Q: The target is bacterial thioredoxin 1: MEEWKPDQLKQSLDNGDKVFLKLWKRGCGICKLSNSATDRMEKNNTHGLTFAKINVDDHPEMLDLAGTGSLPLFFVFADKEKKGMYTGFKGLEKLQEFVDESLS

The starting minibinder is: SEEMFSGYSEETRRMFRRLMRILRRKLKARIKEEGIKSRSEAIEAFGDIVEEELDEESGADRDKAEEIFLENFAAFMEMVAEVWNS

Predicted structure:
């Protein structure tokens, strides 16, 4: 999945894209454990989402989207709105369920 | 149990057991060598170990190891907890 800056997220939402966003940081073990899962979700892409990640070390303002600093954080955006937020990683199936529910 | 692995071939079950054994051994060694003092640091080290182990494989072998890891994520995280608490 592509690494973005915050301006790229704004542009994608303005274009009407549905976005799956991962927030991560360097030295985050759980973030690393999620990589294979999010790559597979992007390949299978059941909802036509644009997949992106933003590094919060470089862009700490991105944490304003969440009420927590625990990483990774996952968001689904549609219709220029945040549809859901998911904290941490508990396996591929749980993360896919979050996406499905956010867009249902 | 055998019900948990009912869809796995014998070869795949051997790969799962080998992967679990390798990851457990490397985690134990990493905790000791680096003087890891918290569960959070142990989970971080485990993330590095998994990435390293997957990067040592290529093609179909990497795809199979990754599939085993994803399908059994809870079991691997339970192993991490066991190692940390031992």

A: All structures and binding effects here are computed predictions, not experimental measurements.

Q: The first mutant changes binder Glu66 to Leu and Phe73 to Arg, in helix 3. Glu66 hydrogen-bonds to target Ser36, and Phe73 lies against target Leu33, Phe89, Lys90 and Gly91. Is it expected to keep, gain or lose binding?

A: It is likely to lose a great deal, so the starting design stays. No reliable bound arrangement emerges. Placing a charge against a largely nonpolar patch may be responsible, but neither substitution is tested alone.

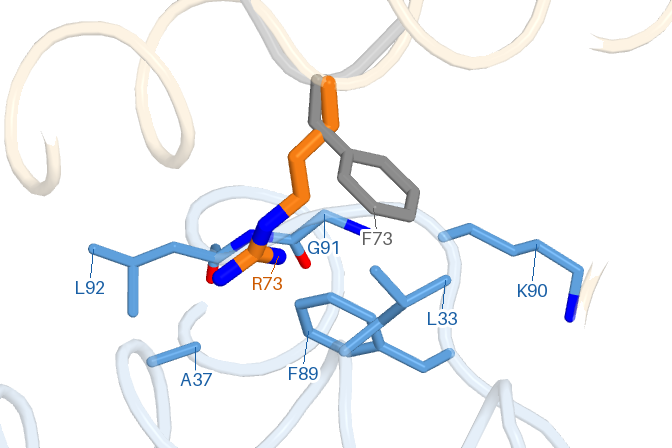
Phe73 to Arg, overlaid on the earlier pose near target Leu33 and Phe89, with the old side chain gray, the new one orange and target residues blue. Only one of the repeated predictions is pictured each time, with dashes for its possible hydrogen bonds; the text goes by what most predictions agree on, which may be fewer bonds.

Q: Binder Glu44, in helix 2, touches target Gly27 and Gly29, while Leu70, in helix 3, touches target Ser36, Ala37 and Arg40. Where does Glu44 to Gln with Leu70 to Val land?

A: On par with the start in the predictions, so it is not kept. Both positions retain their partners. Val70 adds target Leu92, while binder Glu66 loses its packing against target Ser36.

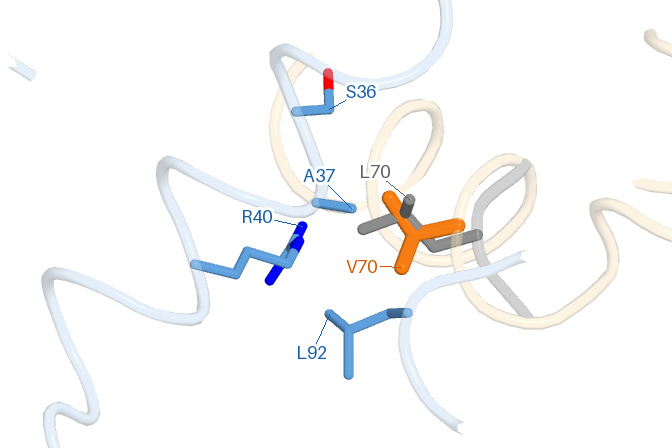
Leu70 to Val, with target Ser36, Ala37, Arg40 and Leu92.

Q: Binder Asp48, in helix 2, forms a salt bridge with target Lys32. How would binding shift with Asp48 to Phe?

A: It would probably strengthen, making this the best design so far. The ring covers target Gly27, Cys28, Gly29 and Lys32, and binder Glu44 gains hydrogen bonds to the backbone of target Gly29 and Ile30. Glycines leave backbone accessible to a flat ring, and covering it apparently outweighs the salt bridge.

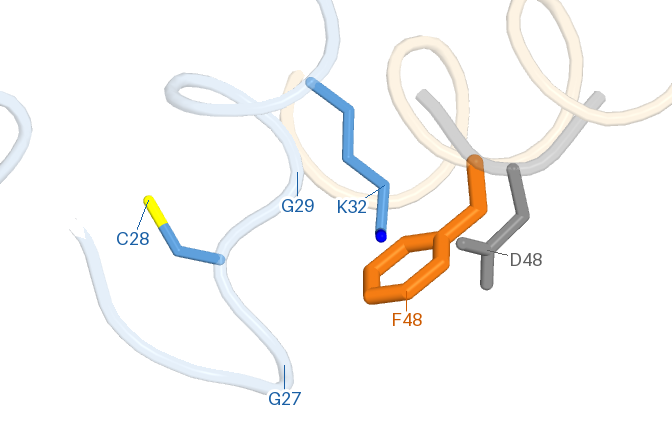
Asp48 to Phe, with target Gly27, Cys28, Gly29 and Lys32.

Q: Next come Glu44 to Val, at the binder position making those hydrogen bonds, and Phe73 to Tyr, beside target Phe89, Lys90 and Gly91. Is binding expected to hold, rise or fall?

A: It is expected to fall sharply, and both are dropped. Tyr73 keeps those neighbours, but Val44 only grazes target Gly29, and binder Phe48 loses target Cys28. Valine's side chain cannot hydrogen-bond, a plausible cause, though tyrosine's hydroxyl may also cost something.

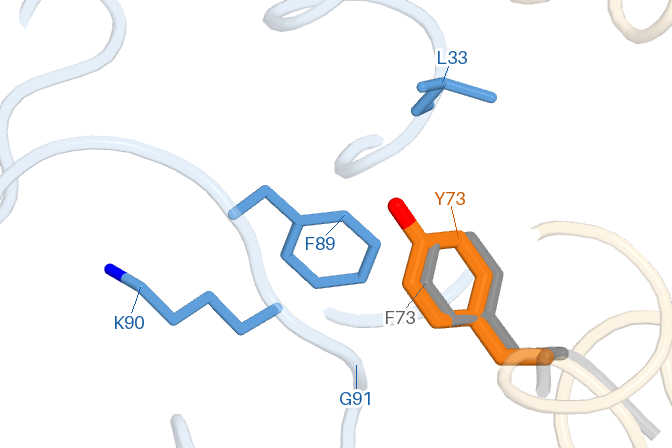
Phe73 to Tyr, with target Leu33, Phe89, Lys90 and Gly91.

Q: Binder Ile43, in helix 2, rests on target Ile30, and Glu67, in helix 3, hardly reaches target Arg40. Where does Ile43 to Thr with Glu67 to Asp land relative to the best design so far?

A: Above it in the predictions, and both carry forward. Thr43 still meets target Ile30, while Asp67 forms a salt bridge with target Arg40. The shorter acid may place its charge better, although either substitution could contribute.

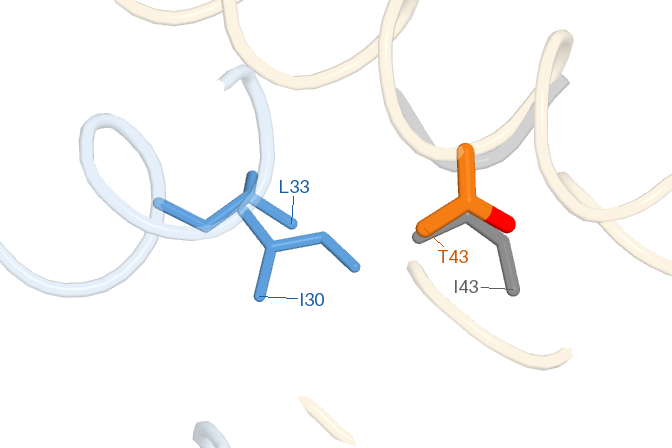
Ile43 to Thr, with target Ile30 and Leu33.

Q: Binder Leu70 now touches target Ser36, Ala37, Arg40 and Leu92. How would binding shift with Leu70 to Val alone?

A: It would probably strengthen, and Val70 is kept. Binder Phe69 gains contact with target Leu33, and binder Glu71 forms a salt bridge with target Arg40. A smaller side chain may let helix 3 settle closer. Valine brings no predicted gain in the earlier pairing, so context seems to matter.

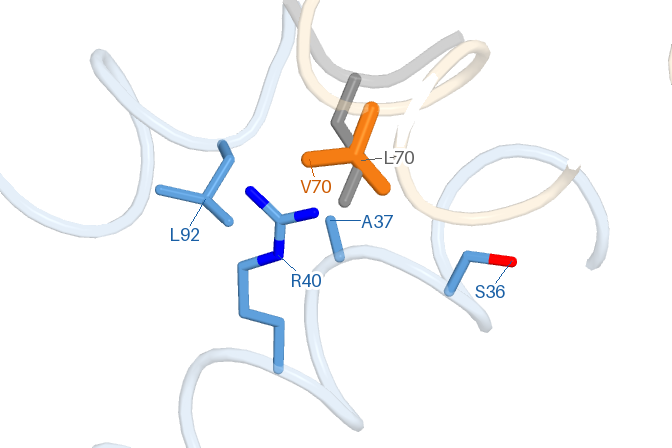
Leu70 to Val, with target Ser36, Ala37, Arg40 and Leu92.

Q: Binder Leu54, in helix 2, grazes target Ser36. Binder Glu66 hydrogen-bonds to that serine and sits near target Asp39. Should Leu54 to Phe with Glu66 to Lys keep, gain or lose binding?

A: It is likely to gain, and both carry forward. Phe54 remains peripheral, and Lys66 touches target Ser36 without the hydrogen bond. Removing repulsion from target Asp39 is a reasonable explanation, but Phe54 may share the credit.

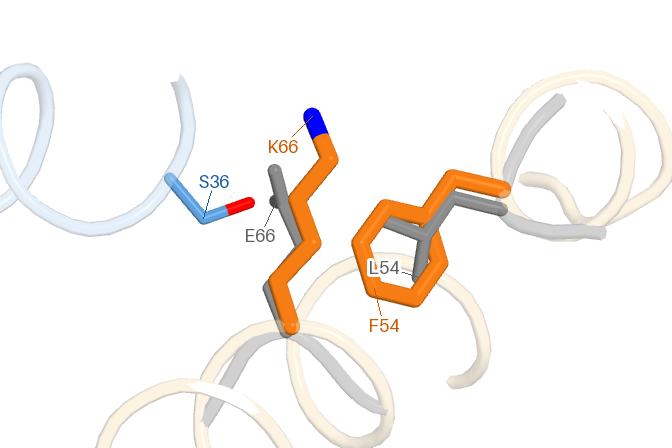
Glu66 to Lys and Leu54 to Phe, with target Ser36.

Q: Binder Glu44 bonds to the backbone of target Gly29 and Ile30, while Gly47, in the same helix, skims target Gly29, Lys32 and Leu33. Where does Glu44 to Gly with Gly47 to Arg land?

A: It is predicted far below the best design so far and is discarded. No dependable complex appears. The pair probably removes hydrogen bonds while forcing bulk into a tight space.

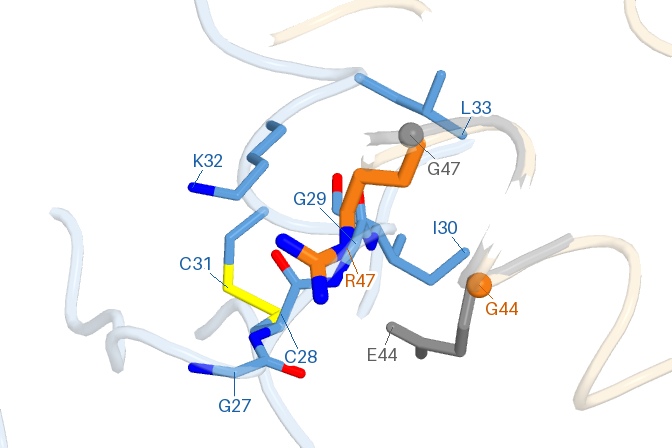
Glu44 to Gly and Gly47 to Arg, overlaid on the earlier pose beside target Gly27 through Leu33.

Q: Binder Phe46, in helix 2, contacts target Leu33. How would binding shift with Phe46 to Leu, plus Glu44 to Asp at the backbone-binding position?

A: It would probably not shift, so neither is adopted. Asp44 makes both hydrogen bonds and Leu46 still meets target Leu33, though binder Val50 loses that contact. Similar chemistry appears sufficient at both sites.

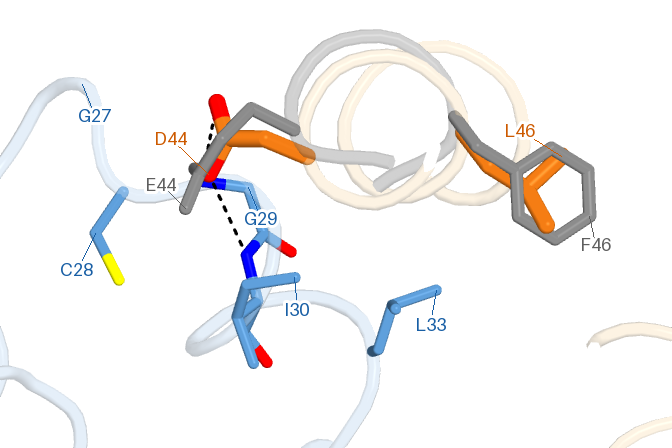
Glu44 to Asp and Phe46 to Leu, with target Gly29, Ile30 and Leu33.

Q: Binder Lys28, in helix 1, has no lasting target contact, and Thr43 touches target Ile30. Is Lys28 to Arg with Thr43 to Ile expected to keep, gain or lose binding?

A: It is likely to keep it, and the design stays unchanged. Arg28 finds no steady partner, and Ile43 touches target Ile30. This hints that Asp67 matters more than Thr43 in their joint gain.

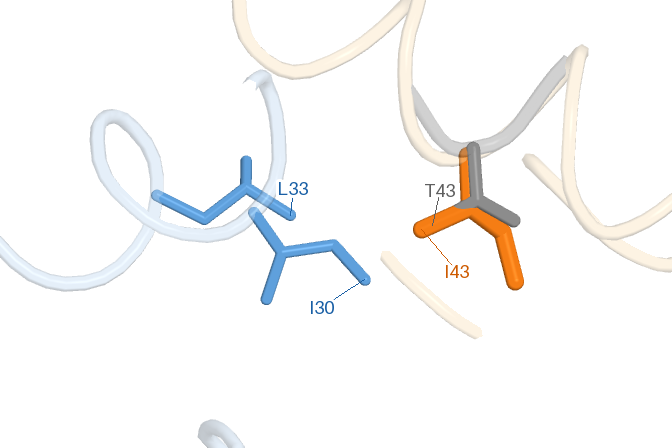
Thr43 to Ile, with target Ile30 and Leu33.

Q: Binder Phe69, in helix 3, leans on target Leu33. Where does Phe69 to Val land?

A: Far below the best design so far in the predictions, so Phe69 stays. Val69 makes no consistent target contact. It is probably too short, leaving a gap in the nonpolar cluster around target Leu33.

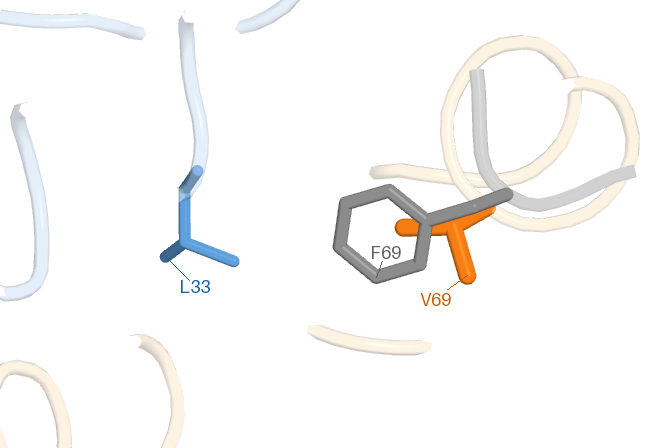
Phe69 to Val, with target Leu33.

Q: How would binding shift with binder Glu44 to Gln alone, given the glutamate's hydrogen bonds to target Gly29 and Ile30?

A: It would probably stay level, and Glu44 remains. Glutamine makes both backbone bonds, suggesting that hydrogen bonding matters more here than charge.

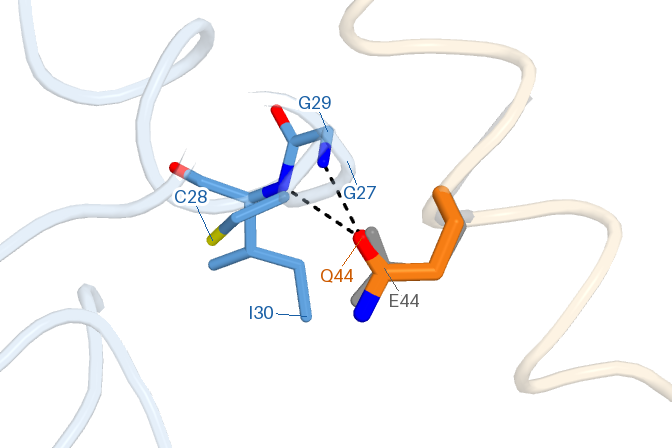
Glu44 to Gln, with target Gly27 through Ile30.

Q: Binder Gly47 lightly brushes target Gly29, Lys32 and Leu33. Should Gly47 to Pro keep, gain or lose binding?

A: A large loss is predicted, so Gly47 stays. No convincing bound structure emerges. Proline lacks the backbone hydrogen that a helix needs, so it may distort helix 2 as well as crowd the target.

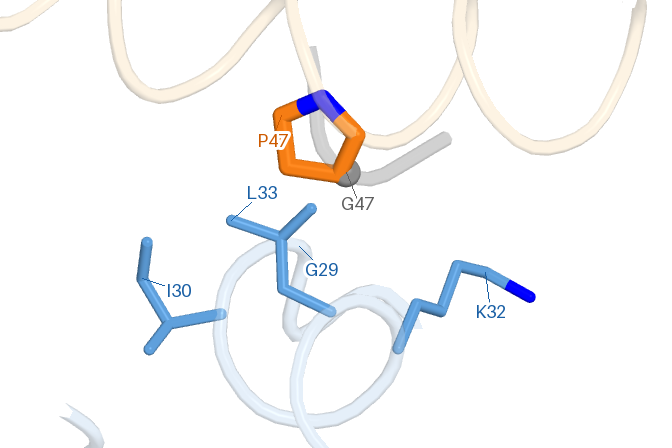
Gly47 to Pro, with target Gly29, Ile30, Lys32 and Leu33.

Q: Binder Phe54 grazes target Ser36, and Asp67 pairs with target Arg40. Where does Phe54 to Ile with Asp67 to Gln land?

A: It is predicted below the best design so far and is not kept. Ile54 stays marginal, Gln67 loses the salt bridge, and binder Val70 loses contact with target Arg40. The looser hold on that arginine may matter, but so may removing the ring.

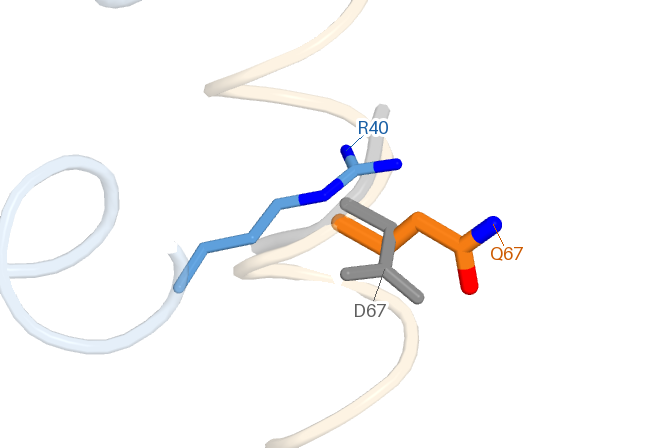
Asp67 to Gln, with target Arg40.

Q: How would binding shift if only that salt-bridging binder residue changed, Asp67 to Met?

A: Probably very little, and Asp67 remains. Methionine scarcely reaches target Arg40, so this bridge seems dispensable. The previous loss may instead reflect Ile54, glutamine specifically, or their combination.

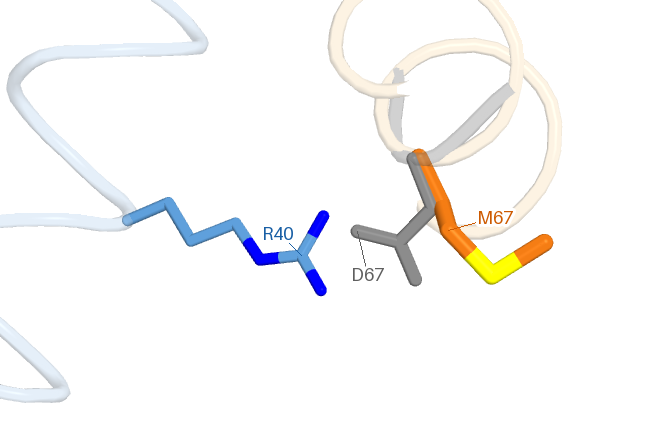
Asp67 to Met, with target Arg40.

Q: Binder Phe46 sits against target Leu33. Is Phe46 to Tyr expected to keep, gain or lose binding?

A: It is likely to keep it, and Phe46 stays. Tyrosine preserves the contact, although binder Phe73 loses its own with target Leu33. The added hydroxyl appears tolerated.

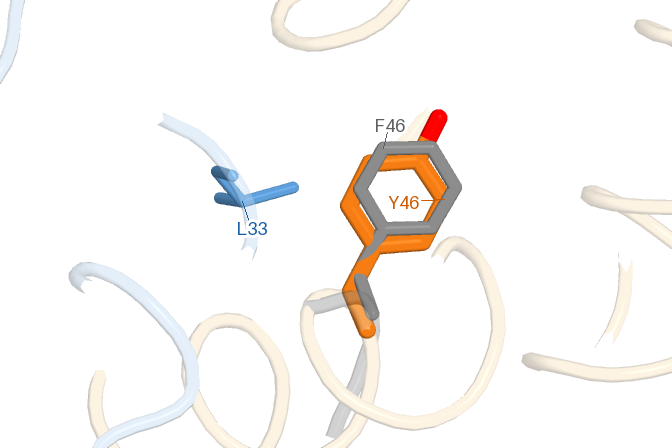
Phe46 to Tyr, with target Leu33.

Q: Which design is best overall?

A: The one carrying Ile43 to Thr, Asp48 to Phe, Leu54 to Phe, Glu66 to Lys, Glu67 to Asp and Leu70 to Val. It is predicted to bind far better than the start, with a confidently modelled interface.

Its sequence is: SEEMFSGYSEETRRMFRRLMRILRRKLKARIKEEGIKSRSEATEAFGFIVEEEFDEESGADRDKAKDIFVENFAAFMEMVAEVWNS

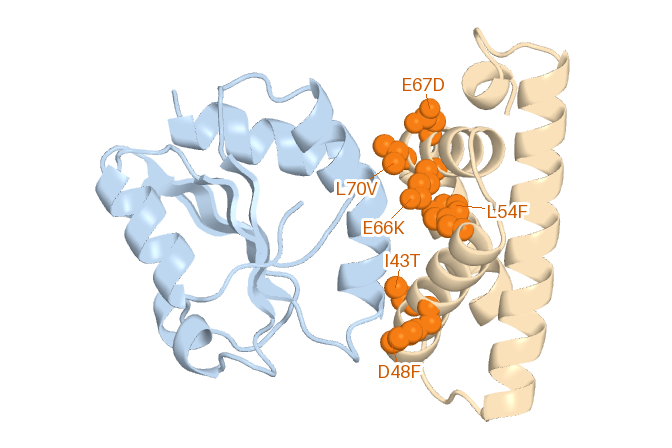
The final complex, with the target pale blue, the binder pale orange and side chains that differ from the start as orange spheres.

Q: What does this target want from a binder?

A: The predictions favor a nonpolar cluster around target Leu33, supplied by binder Phe46, Val50, Phe69, Phe73 and Met77. Position 69 appears to need bulk, whereas 46 also accepts Leu or Tyr.

Along target Gly27 to Lys32, they favor a ring at binder position 48, glycine at 47, Thr or Ile at 43, and a hydrogen-bond acceptor such as Glu, Asp or Gln at 44. Near target Ser36 to Arg40, they favor a compact Val70 on the binder, with Glu71 pairing with the arginine, and Lys66 together with Phe54. The salt bridge from binder Asp67 seems optional.

They argue against Val69 or Pro47 in the binder. Less certainly, because these changes come in pairs, they also disfavor arginine at 47 or 73, losing the hydrogen bonds at 44, and combining Ile54 with Gln67.